How a small helical binder meets a bacterial DNA ligase

The surface in question is a shallow, mostly greasy patch on an ATP-dependent DNA ligase from Bacillota, an enzyme family that seals breaks in DNA. One target helix, short strand segments and several loops form it, and a minibinder of 83 residues covers it with two helices. The sequence shown may be one domain of the ligase.

Target sequence: MPGARSRDWLKVKRRSEMLAVVVGYTNPTGRPGGLLLGAYRDGRLRYIGRVGSGLSGADLAAIRHHLPSGPCPLAEIPRLRERFGGDPGPVVWVEPLLTVRVSFTEWTEEGRLRDPVVVGFSAEPPEAAVIP

Starting binder: RRRERRRRRRERRRELRRAFREFRREFEELRRNGDLTPEQRRRLRRFERVLGLLSDIGKRLLAESDDPEEREEFRIALERLAQ

Modelled complex:
């Protein structure tokens, strides 16, 4: 009897992990949104993608409550439409105070994280979140 | 599956406790250094804000834990933040 669920090549798919700074959040109509992430290159905070996986609505509520909103902290205002992500919805930018650890499969050609998942919160300062 | 989700939640709680200890250690070291520069004061205010955020997330994660010992450890840690 064949093992219909065995896909051995899927078991070796590797994910990278990095430190990222929360630079904002989205709040699509009727649902909790995700986090907008940045990381430093050459001392400038650059956008590296949006993550919705690995977060609860309560996580997002705590972030909204504690992180002051304000002008976009990124060195350049990013194009938020992504080939694979669709319309991000309304955006609120926040002071770049909080870091998170995020896993992902690869970097896209546009310098964004593919398939990102938040794996934890971090005590590291924002300056430690650097693009490799 | 439900089992993988519970494993992820336990891991997140461990990471949060680690982050809490690191923040508290760095915060205390900053305060011990005497008079603070304006930059050090900004860093201190950042630490206080992030600790507040982590405390709120920690309270929610505490309510999700079914381990009495873990719950008590988190409760004590959260009370120390209020000081």
């Amino acid at each position: 009897m064949p093992g219909a669920r065995s896909r051995d090549w899927l078991k070796v798919k590797r994910r990278s992990e990095m430190l990222a700074v929360v630079v904002g959040y989205t709040n699509p109509t009727g649902r909790p949104g995700g986090l907008l992430l940045g990381a430093y290159r050459d001392g400038r905070l650059r956008y590296i993608g949006r993550v919705g996986s690995g977060l609860s609505g309560a996580d997002l509520a705590a972030i909204r409550h504690h992180l002051p909103s304000g002008p976009c902290p990124l060195a350049e205002i990013p194009r938020l439409r992504e080939r694979f992500g669709g319309d991000p919805g309304p955006v609120v930018w926040v002071e770049p105070l909080l870091t998170v650890r995020v896993s992902f499969t690869e970097w896209t050609e546009e310098g964004r994280l593919r398939d990102p998942v938040v794996v934890g919160f971090s005590a590291e300062p924002p300056e430690a979140a650097v693009i490799p | 599956r439900r089992r993988e989700r519970r494993r992820r939640r336990r891991e997140r709680r461990r990471e949060l406790r680690r982050a809490f200890r690191e923040f508290r250690r760095e915060f205390e070291e900053l305060r011990r250094n005497g008079d603070l520069t304006p930059e050090q004061r900004r860093r201190l205010r950042r630490f206080e804000r992030v600790l507040g955020l982590l405390s709120d997330i920690g309270k929610r994660l505490l309510a999700e834990s079914d381990d009495p010992e873990e719950r008590e450890e988190f409760r004590i840690a959260l009370e120390r933040l209020a000081q």

On the target, Ala58, Asp59, Ala62, Ile63, His65 and His66 lie on the helix, Leu98, Val119 and Phe121 on strands, and Leu97 and Ala123 to Pro125 in loops. Greasy side chains dominate, with acidic Asp59, Glu95 and Glu124 around them. In the starting binder, Leu53 of helix 2 sits deepest in the greasy part, while Arg12 of helix 1 pairs with target Asp59.

All structures and all shifts in binding described here are a computer model's forecasts; nobody has measured them. The starting binder is the first baseline, and a design replaces it only if the calculation favors that design.

1. What follows from p.Phe23Leu, p.Leu53Val and p.Ile57Ser together? Phe23, on helix 1, rests against target Ala123. On helix 2, Leu53 fills a pocket of target Ala62, Ile63, His66, Leu67 and Leu98, and Ile57 touches Ala62 and Phe121.
Result: The set is strongly disfavored by the calculation, and the baseline stays. The model finds no reliable placement for the new side chains. Probably the smaller Val53 and the polar Ser57 fill the greasy pocket less well, though the three changes are not separated.

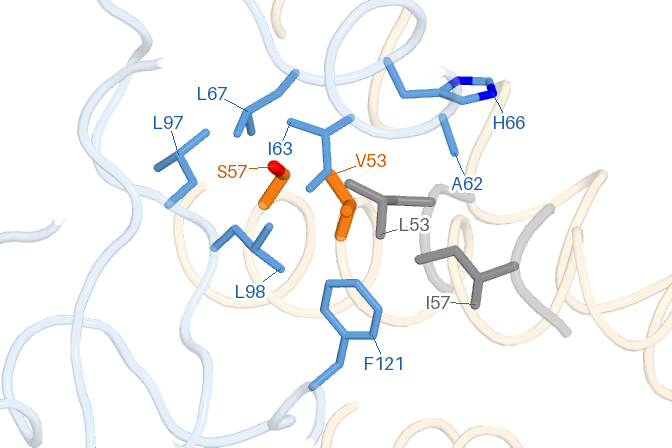
Close-up of p.Leu53Val and p.Ile57Ser near target Ala62, Ile63, His66, Leu98 and Phe121, with the old side chains gray, the new ones orange and the target's residues blue. The close-ups each come from a single predicted structure, whose polar contacts are dashed; the discussion ignores those that don't recur across predictions.

2. How does the baseline respond to p.Glu22Lys, p.Phe23Trp and p.Arg49Ala? Glu22 only grazes target Ala123, which Phe23 covers more fully. Arg49, on helix 2, lies along target Pro68 and Leu97.
Result: Disfavored by the calculation, plainly, so nothing is carried forward. The predicted interface is again too uncertain to read new contacts. One likely factor is that Ala49 is too small to cover what the long arginine covered.

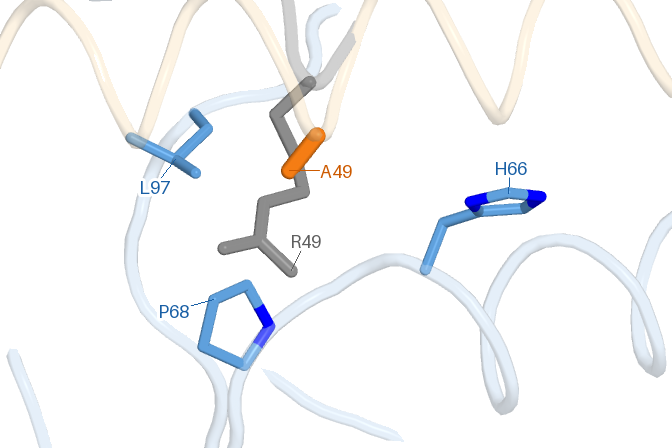
Close-up of p.Arg49Ala near target His66, Pro68 and Leu97.

3. What does a single change, p.Leu54Arg, do? Leu54 is on helix 2, where it lightly brushes target Phe121.
Result: The calculation strongly disfavors it, and the baseline is kept. The model gives Arg54 no dependable position. Since this change stands alone, the loss belongs to it; a charged side chain probably suits the greasy surroundings of Phe121 poorly.

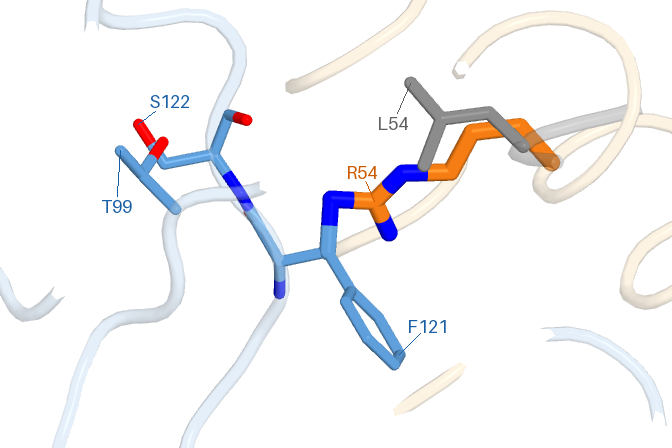
Close-up of p.Leu54Arg near target Thr99, Phe121 and Ser122.

4. Can one basic residue stand in for another in p.Arg12Lys? Arg12, on helix 1, forms a salt bridge with target Asp59.
Result: This change is neither favored nor disfavored by the calculation, and the baseline keeps Arg12. Lys12 holds the salt bridge and adds a hydrogen bond to the backbone of target Gly54. Elsewhere, binder Val50 gains contact with Leu98, while Arg46 loses Pro126 and Ile57 loses Ala62. The retained positive charge probably explains why so little changes.

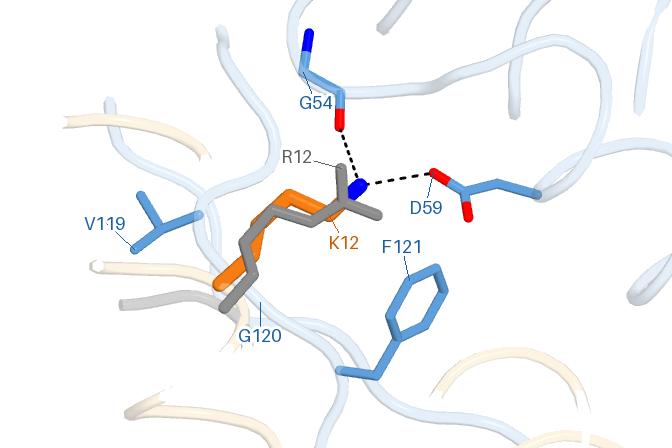
Close-up of p.Arg12Lys near target Gly54, Asp59, Val119, Gly120 and Phe121.

5. What becomes of the baseline with p.Ala19Arg, p.Phe23Ile and p.Arg49Lys? Ala19, on helix 1, sits at the fringe of target Phe121, Ser122 and Ala123. Phe23 covers Ala123, and Arg49 lies on Pro68 and Leu97.
Result: Strongly disfavored by the calculation; the baseline is unchanged. No trustworthy contacts emerge for the new residues. Arg19 may be the main strain, being large and charged where a small alanine fitted, but the design cannot prove it.

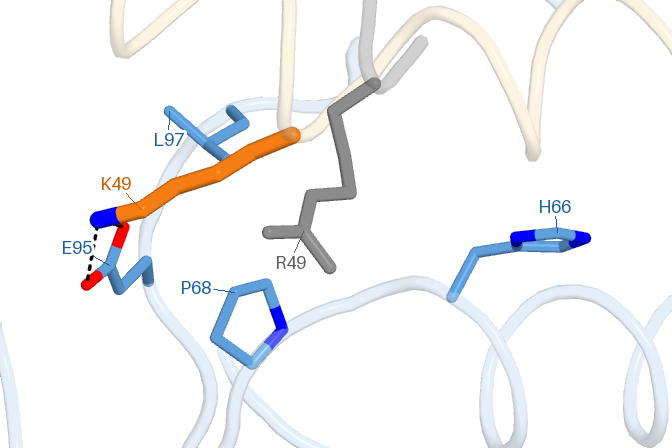
Close-up of p.Arg49Lys near target His66, Pro68, Glu95 and Leu97.

6. Do p.Glu22Val and p.Leu53Met help or hurt? Glu22 skims target Ala123, and Leu53 occupies the pocket of Ala62, Ile63, His66, Leu67 and Leu98.
Result: The pair is strongly disfavored by the calculation, so the baseline holds. The predicted placement is unreliable. Both new side chains are greasy, so a loss of greasiness is not the answer, and the contacts leave the cause open.

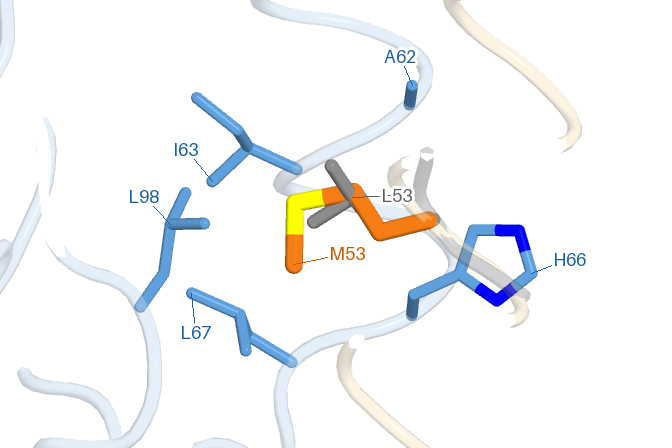
Close-up of p.Leu53Met near target Ala62, Ile63, His66, Leu67 and Leu98.

7. How do p.Leu16Met, p.Phe23Leu and p.Arg49Ile fare together? Leu16, on helix 1, has no lasting target contact. Phe23 covers Ala123, and Arg49 lies on Pro68 and Leu97.
Result: This set is favored by the calculation, plainly, and becomes the new baseline. Met16 now reaches target Phe121, while Leu23 and Ile49 keep the contacts of the residues they replace. Binder Arg45 gains a salt bridge with Glu95, and Arg46 a hydrogen bond to the backbone of Glu124. Greasy Ile49 probably suits Pro68 and Leu97, but the gain is shared among three changes.

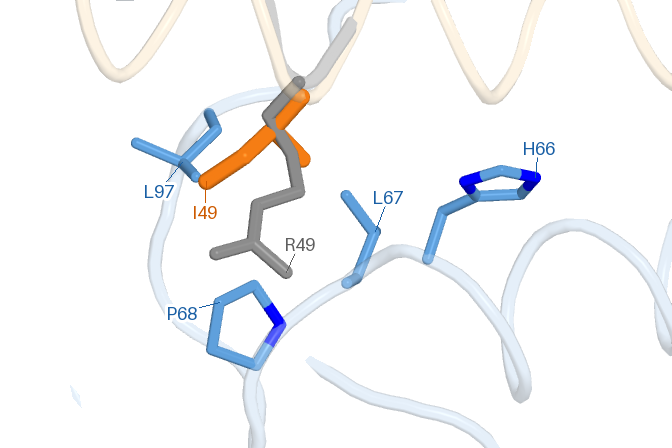
Close-up of p.Arg49Ile near target His66, Leu67, Pro68 and Leu97.

8. What do p.Glu22Val, p.Asp56Asn and p.Ile57Pro bring? Glu22 is close to target Glu124, which carries the same charge. Asp56, on helix 2, hydrogen-bonds to His66 and rests against it; Ile57 touches Ala62 and Phe121.
Result: Disfavored by the calculation, and the baseline remains. The binder shifts on the target. Val22 and Pro57 have no steady contact, and Asn56 touches Ala62 instead of His66. Arg46 gains Pro125 and Ile49 gains His66 and Leu67, but Arg12 loses its salt bridge, Leu23 loses Ala123 and Ile49 loses Pro68. Proline fits badly within a helix, which may contribute to the shift.

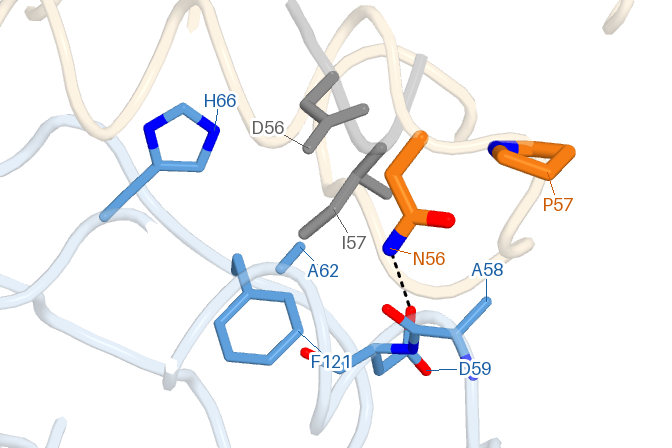
Close-up of p.Asp56Asn and p.Ile57Pro near target Ala58, Asp59, Ala62, His66 and Phe121.

9. What is the effect of p.Glu22Thr, p.Arg45Thr and p.Leu53Met? Glu22 lies near like-charged Glu124, Arg45 on helix 2 pairs with Glu95, and Leu53 fills its five-residue pocket.
Result: The calculation disfavors this combination, and no change is adopted. Thr22 gains Ala123, but Thr45 touches nothing steadily, and Met53 keeps all of its pocket except Leu67. The uncharged Thr45 cannot replace the salt bridge, a likely part of the loss.

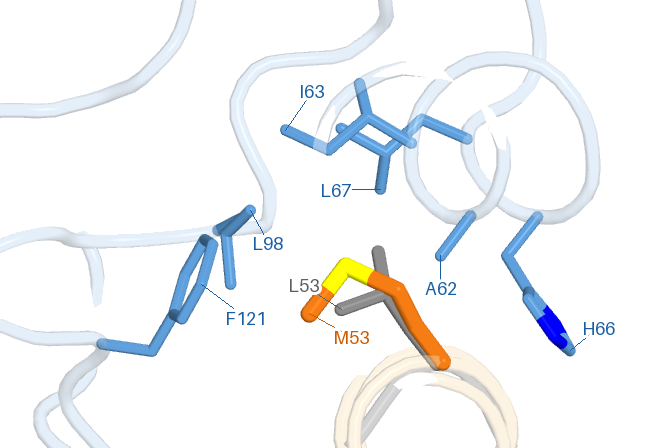
Close-up of p.Leu53Met near target Ala62, Ile63, His66, Leu67, Leu98 and Phe121.

10. Does p.Leu51Ile matter? Leu51 is on helix 2 and has no steady contact with the target.
Result: It is favored by the calculation, by a plain margin, and Ile51 joins the baseline. The new residue does not touch the target steadily either, so the contacts do not explain the gain. An effect within the binder itself is possible, but unproven.

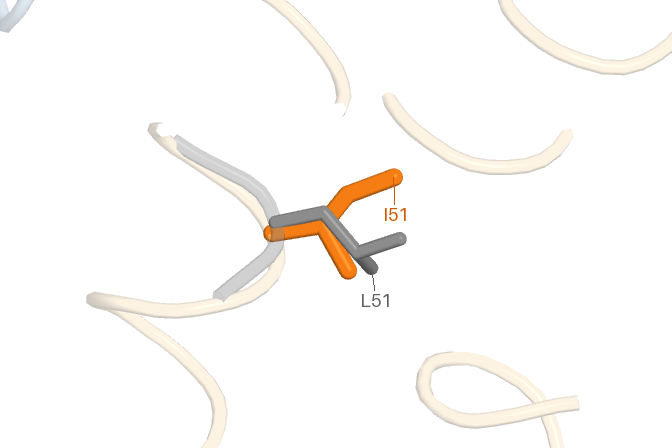
Close-up of p.Leu51Ile, with no target residue close enough to be drawn.

11. What happens with p.Arg45Tyr and p.Arg46Phe? Arg45 forms the salt bridge with target Glu95. Arg46, beside it on helix 2, hydrogen-bonds to the backbone of Leu97, Ala123 and Glu124 and touches Leu97 and Pro126.
Result: Strongly disfavored by the calculation, so both arginines stay. Tyr45 still hydrogen-bonds to Glu95, and Phe46 touches Leu97, Pro125 and Pro126. What phenylalanine cannot do is make side-chain hydrogen bonds, and losing those at position 46 is a probable cost.

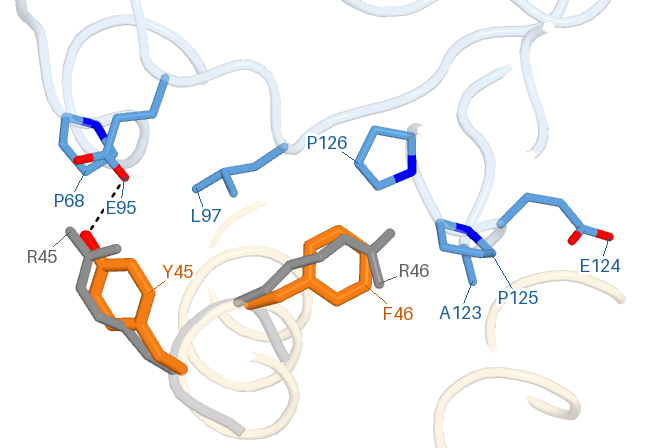
Close-up of p.Arg46Phe and p.Arg45Tyr near target Glu95, Leu97, Ala123, Glu124, Pro125 and Pro126.

12. What does p.Arg13His do on helix 1, where Arg13 has no steady target contact?
Result: The change is disfavored by the calculation, and Arg13 is retained. His13 has no steady contact either. Nothing at the interface accounts for the loss.

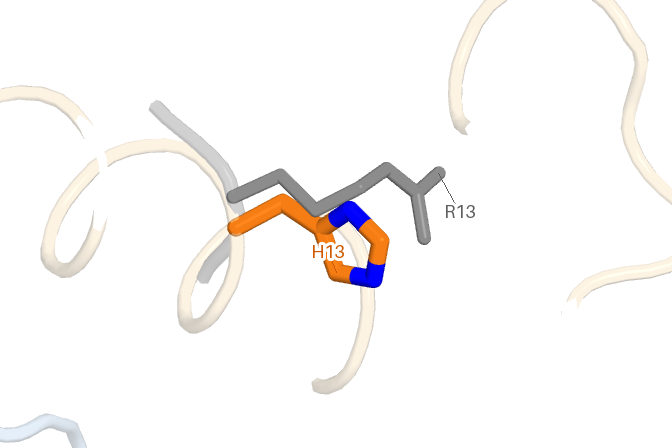
Close-up of p.Arg13His, with no target residue close enough to be drawn.

13. How does the baseline take p.Phe47Ile and p.Arg60His? Both positions are on helix 2. Phe47 has no steady target contact, while Arg60 rests on target Ala58.
Result: The pair is strongly favored by the calculation and forms the new baseline. Ile47 remains without target contact, and His60 still covers Ala58. Elsewhere, Glu22 gains Ala123, Arg46 gains Pro125 and Ile57 gains Asp59. These modest additions accompany the gain without fully explaining it, and neither change can claim it alone.

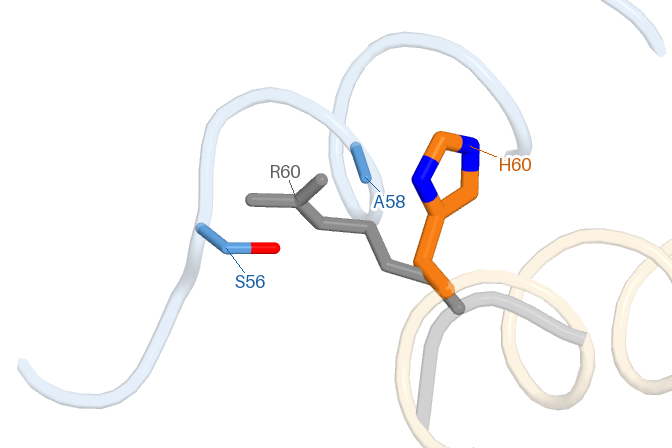
Close-up of p.Arg60His near target Ser56 and Ala58.

14. What follows from p.Arg45Pro alone? Arg45 holds the salt bridge with target Glu95.
Result: Strongly disfavored by the calculation; Arg45 remains in the baseline. Pro45 has no steady contact. Neighboring Arg46 turns to a salt bridge with Glu127 and loses its hydrogen bonds to the backbone of Leu97 and Ala123, while Glu22 loses Ala123. Proline carries no charge to offer Glu95, which probably accounts for part of the loss.

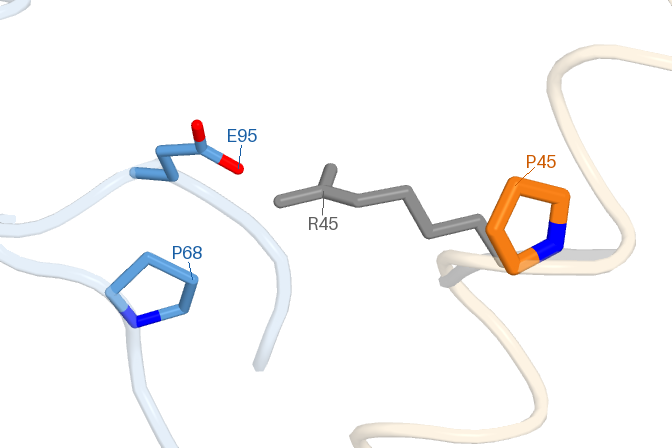
Close-up of p.Arg45Pro near target Pro68 and Glu95.

15. Do larger or greasier side chains serve in p.Arg46Met, p.Leu53Phe and p.His60Trp? Arg46 hydrogen-bonds to the backbone of Leu97, Ala123 and Glu124 and touches Leu97, Pro125 and Pro126. Leu53 fills its pocket, and His60 covers Ala58.
Result: The calculation strongly disfavors the trio, and the baseline is kept. Met46 retains only Leu97. Phe53 gives up Leu67 but reaches Phe121, and Trp60 keeps Ala58. Ala19 gains Ala123 and Val50 gains Leu97, while Glu22 loses Ala123, Leu54 loses Phe121 and Ile57 loses Asp59. Methionine cannot replace arginine's hydrogen bonds, a likely contributor.

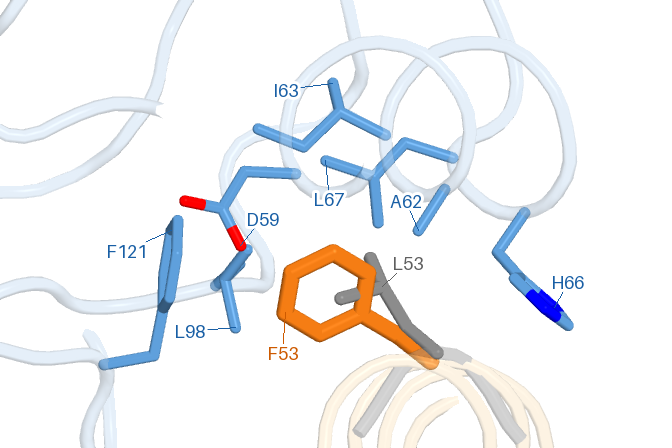
Close-up of p.Leu53Phe near target Ala62, Ile63, His66, Leu67, Leu98 and Phe121.

16. Finally, what do p.Arg46Lys, p.Ile49Ser and p.Asp56Asn do? Arg46 has the backbone hydrogen bonds and greasy contacts just described. Ile49 touches His66, Pro68 and Leu97, and Asp56 hydrogen-bonds to His66 and rests against it.
Result: Strongly disfavored by the calculation, leaving the baseline intact. The model cannot place the new residues with confidence. Small, polar Ser49 is probably a poor match for Pro68 and Leu97, but the three effects remain mixed.

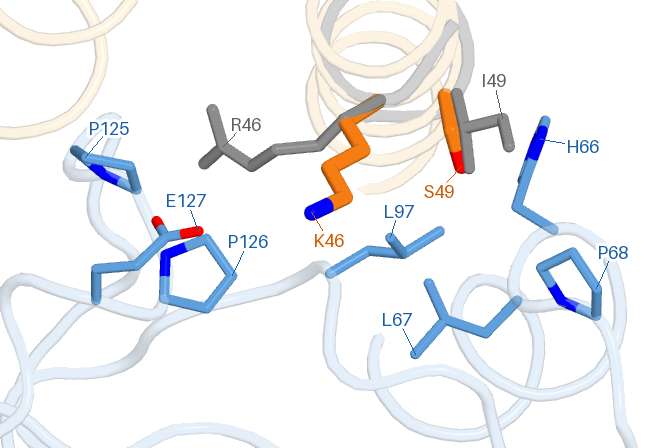
Close-up of p.Arg46Lys and p.Ile49Ser, laid onto the earlier design's pose, near target His66, Pro68, Leu97, Pro125 and Pro126.

The best design overall is therefore the one from question 13, which carries Met16, Leu23, Ile47, Ile49, Ile51 and His60. It is strongly favored over the starting binder by the calculation, with a confidently modelled interface.

Final binder: RRRERRRRRRERRREMRRAFRELRREFEELRRNGDLTPEQRRRLRRIEIVIGLLSDIGKHLLAESDDPEEREEFRIALERLAQ

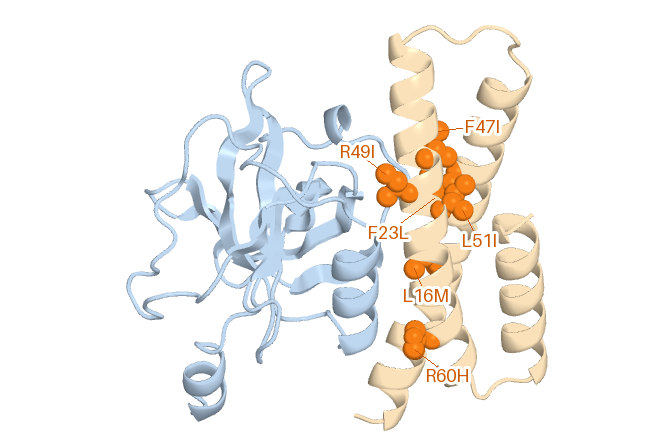
The whole final complex, with the target pale blue, the binder pale orange and the side chains that differ from the start shown as orange spheres.

What does this target want from a binder? For the greasy pocket around Ala62, Ile63, His66, Leu67 and Leu98, the predictions favor leucine at position 53. Valine, methionine and phenylalanine there all appear in disfavored designs, though never alone. Nearby, they favor keeping isoleucine at 57, where serine and proline also came in losing sets. Leucine at 54 has firmer support, because arginine fails there by itself.

Along Pro68 and Leu97, the favored design has isoleucine at 49; alanine, lysine and serine occur only in disfavored combinations. Leucine at 23 and methionine at 16 fit Ala123 and Phe121, but their separate worth is unknown. At 60, histidine and tryptophan both cover Ala58, and only histidine appears in a favored design.

For the acidic spots, the predictions favor a positive charge at 12, where arginine and lysine are about equal opposite Asp59, and arginine at 45 opposite Glu95. Arginine at 46 combines backbone hydrogen bonds with greasy contact, and phenylalanine, methionine and lysine all sit in disfavored sets. Aspartate at 56 looks worth keeping for His66, with the same caution. Gly52 also hydrogen-bonds to His66 through its own backbone, and was never varied.

What should be avoided is charge against Phe121, proline within helix 2, and the loss of Arg45's charge. Glu22 is a reminder to stay modest: it sits near like-charged Glu124, yet every design that replaces it is disfavored, always alongside other changes. Positions without target contact count too, as 51 and 13 show, for reasons the interface does not reveal.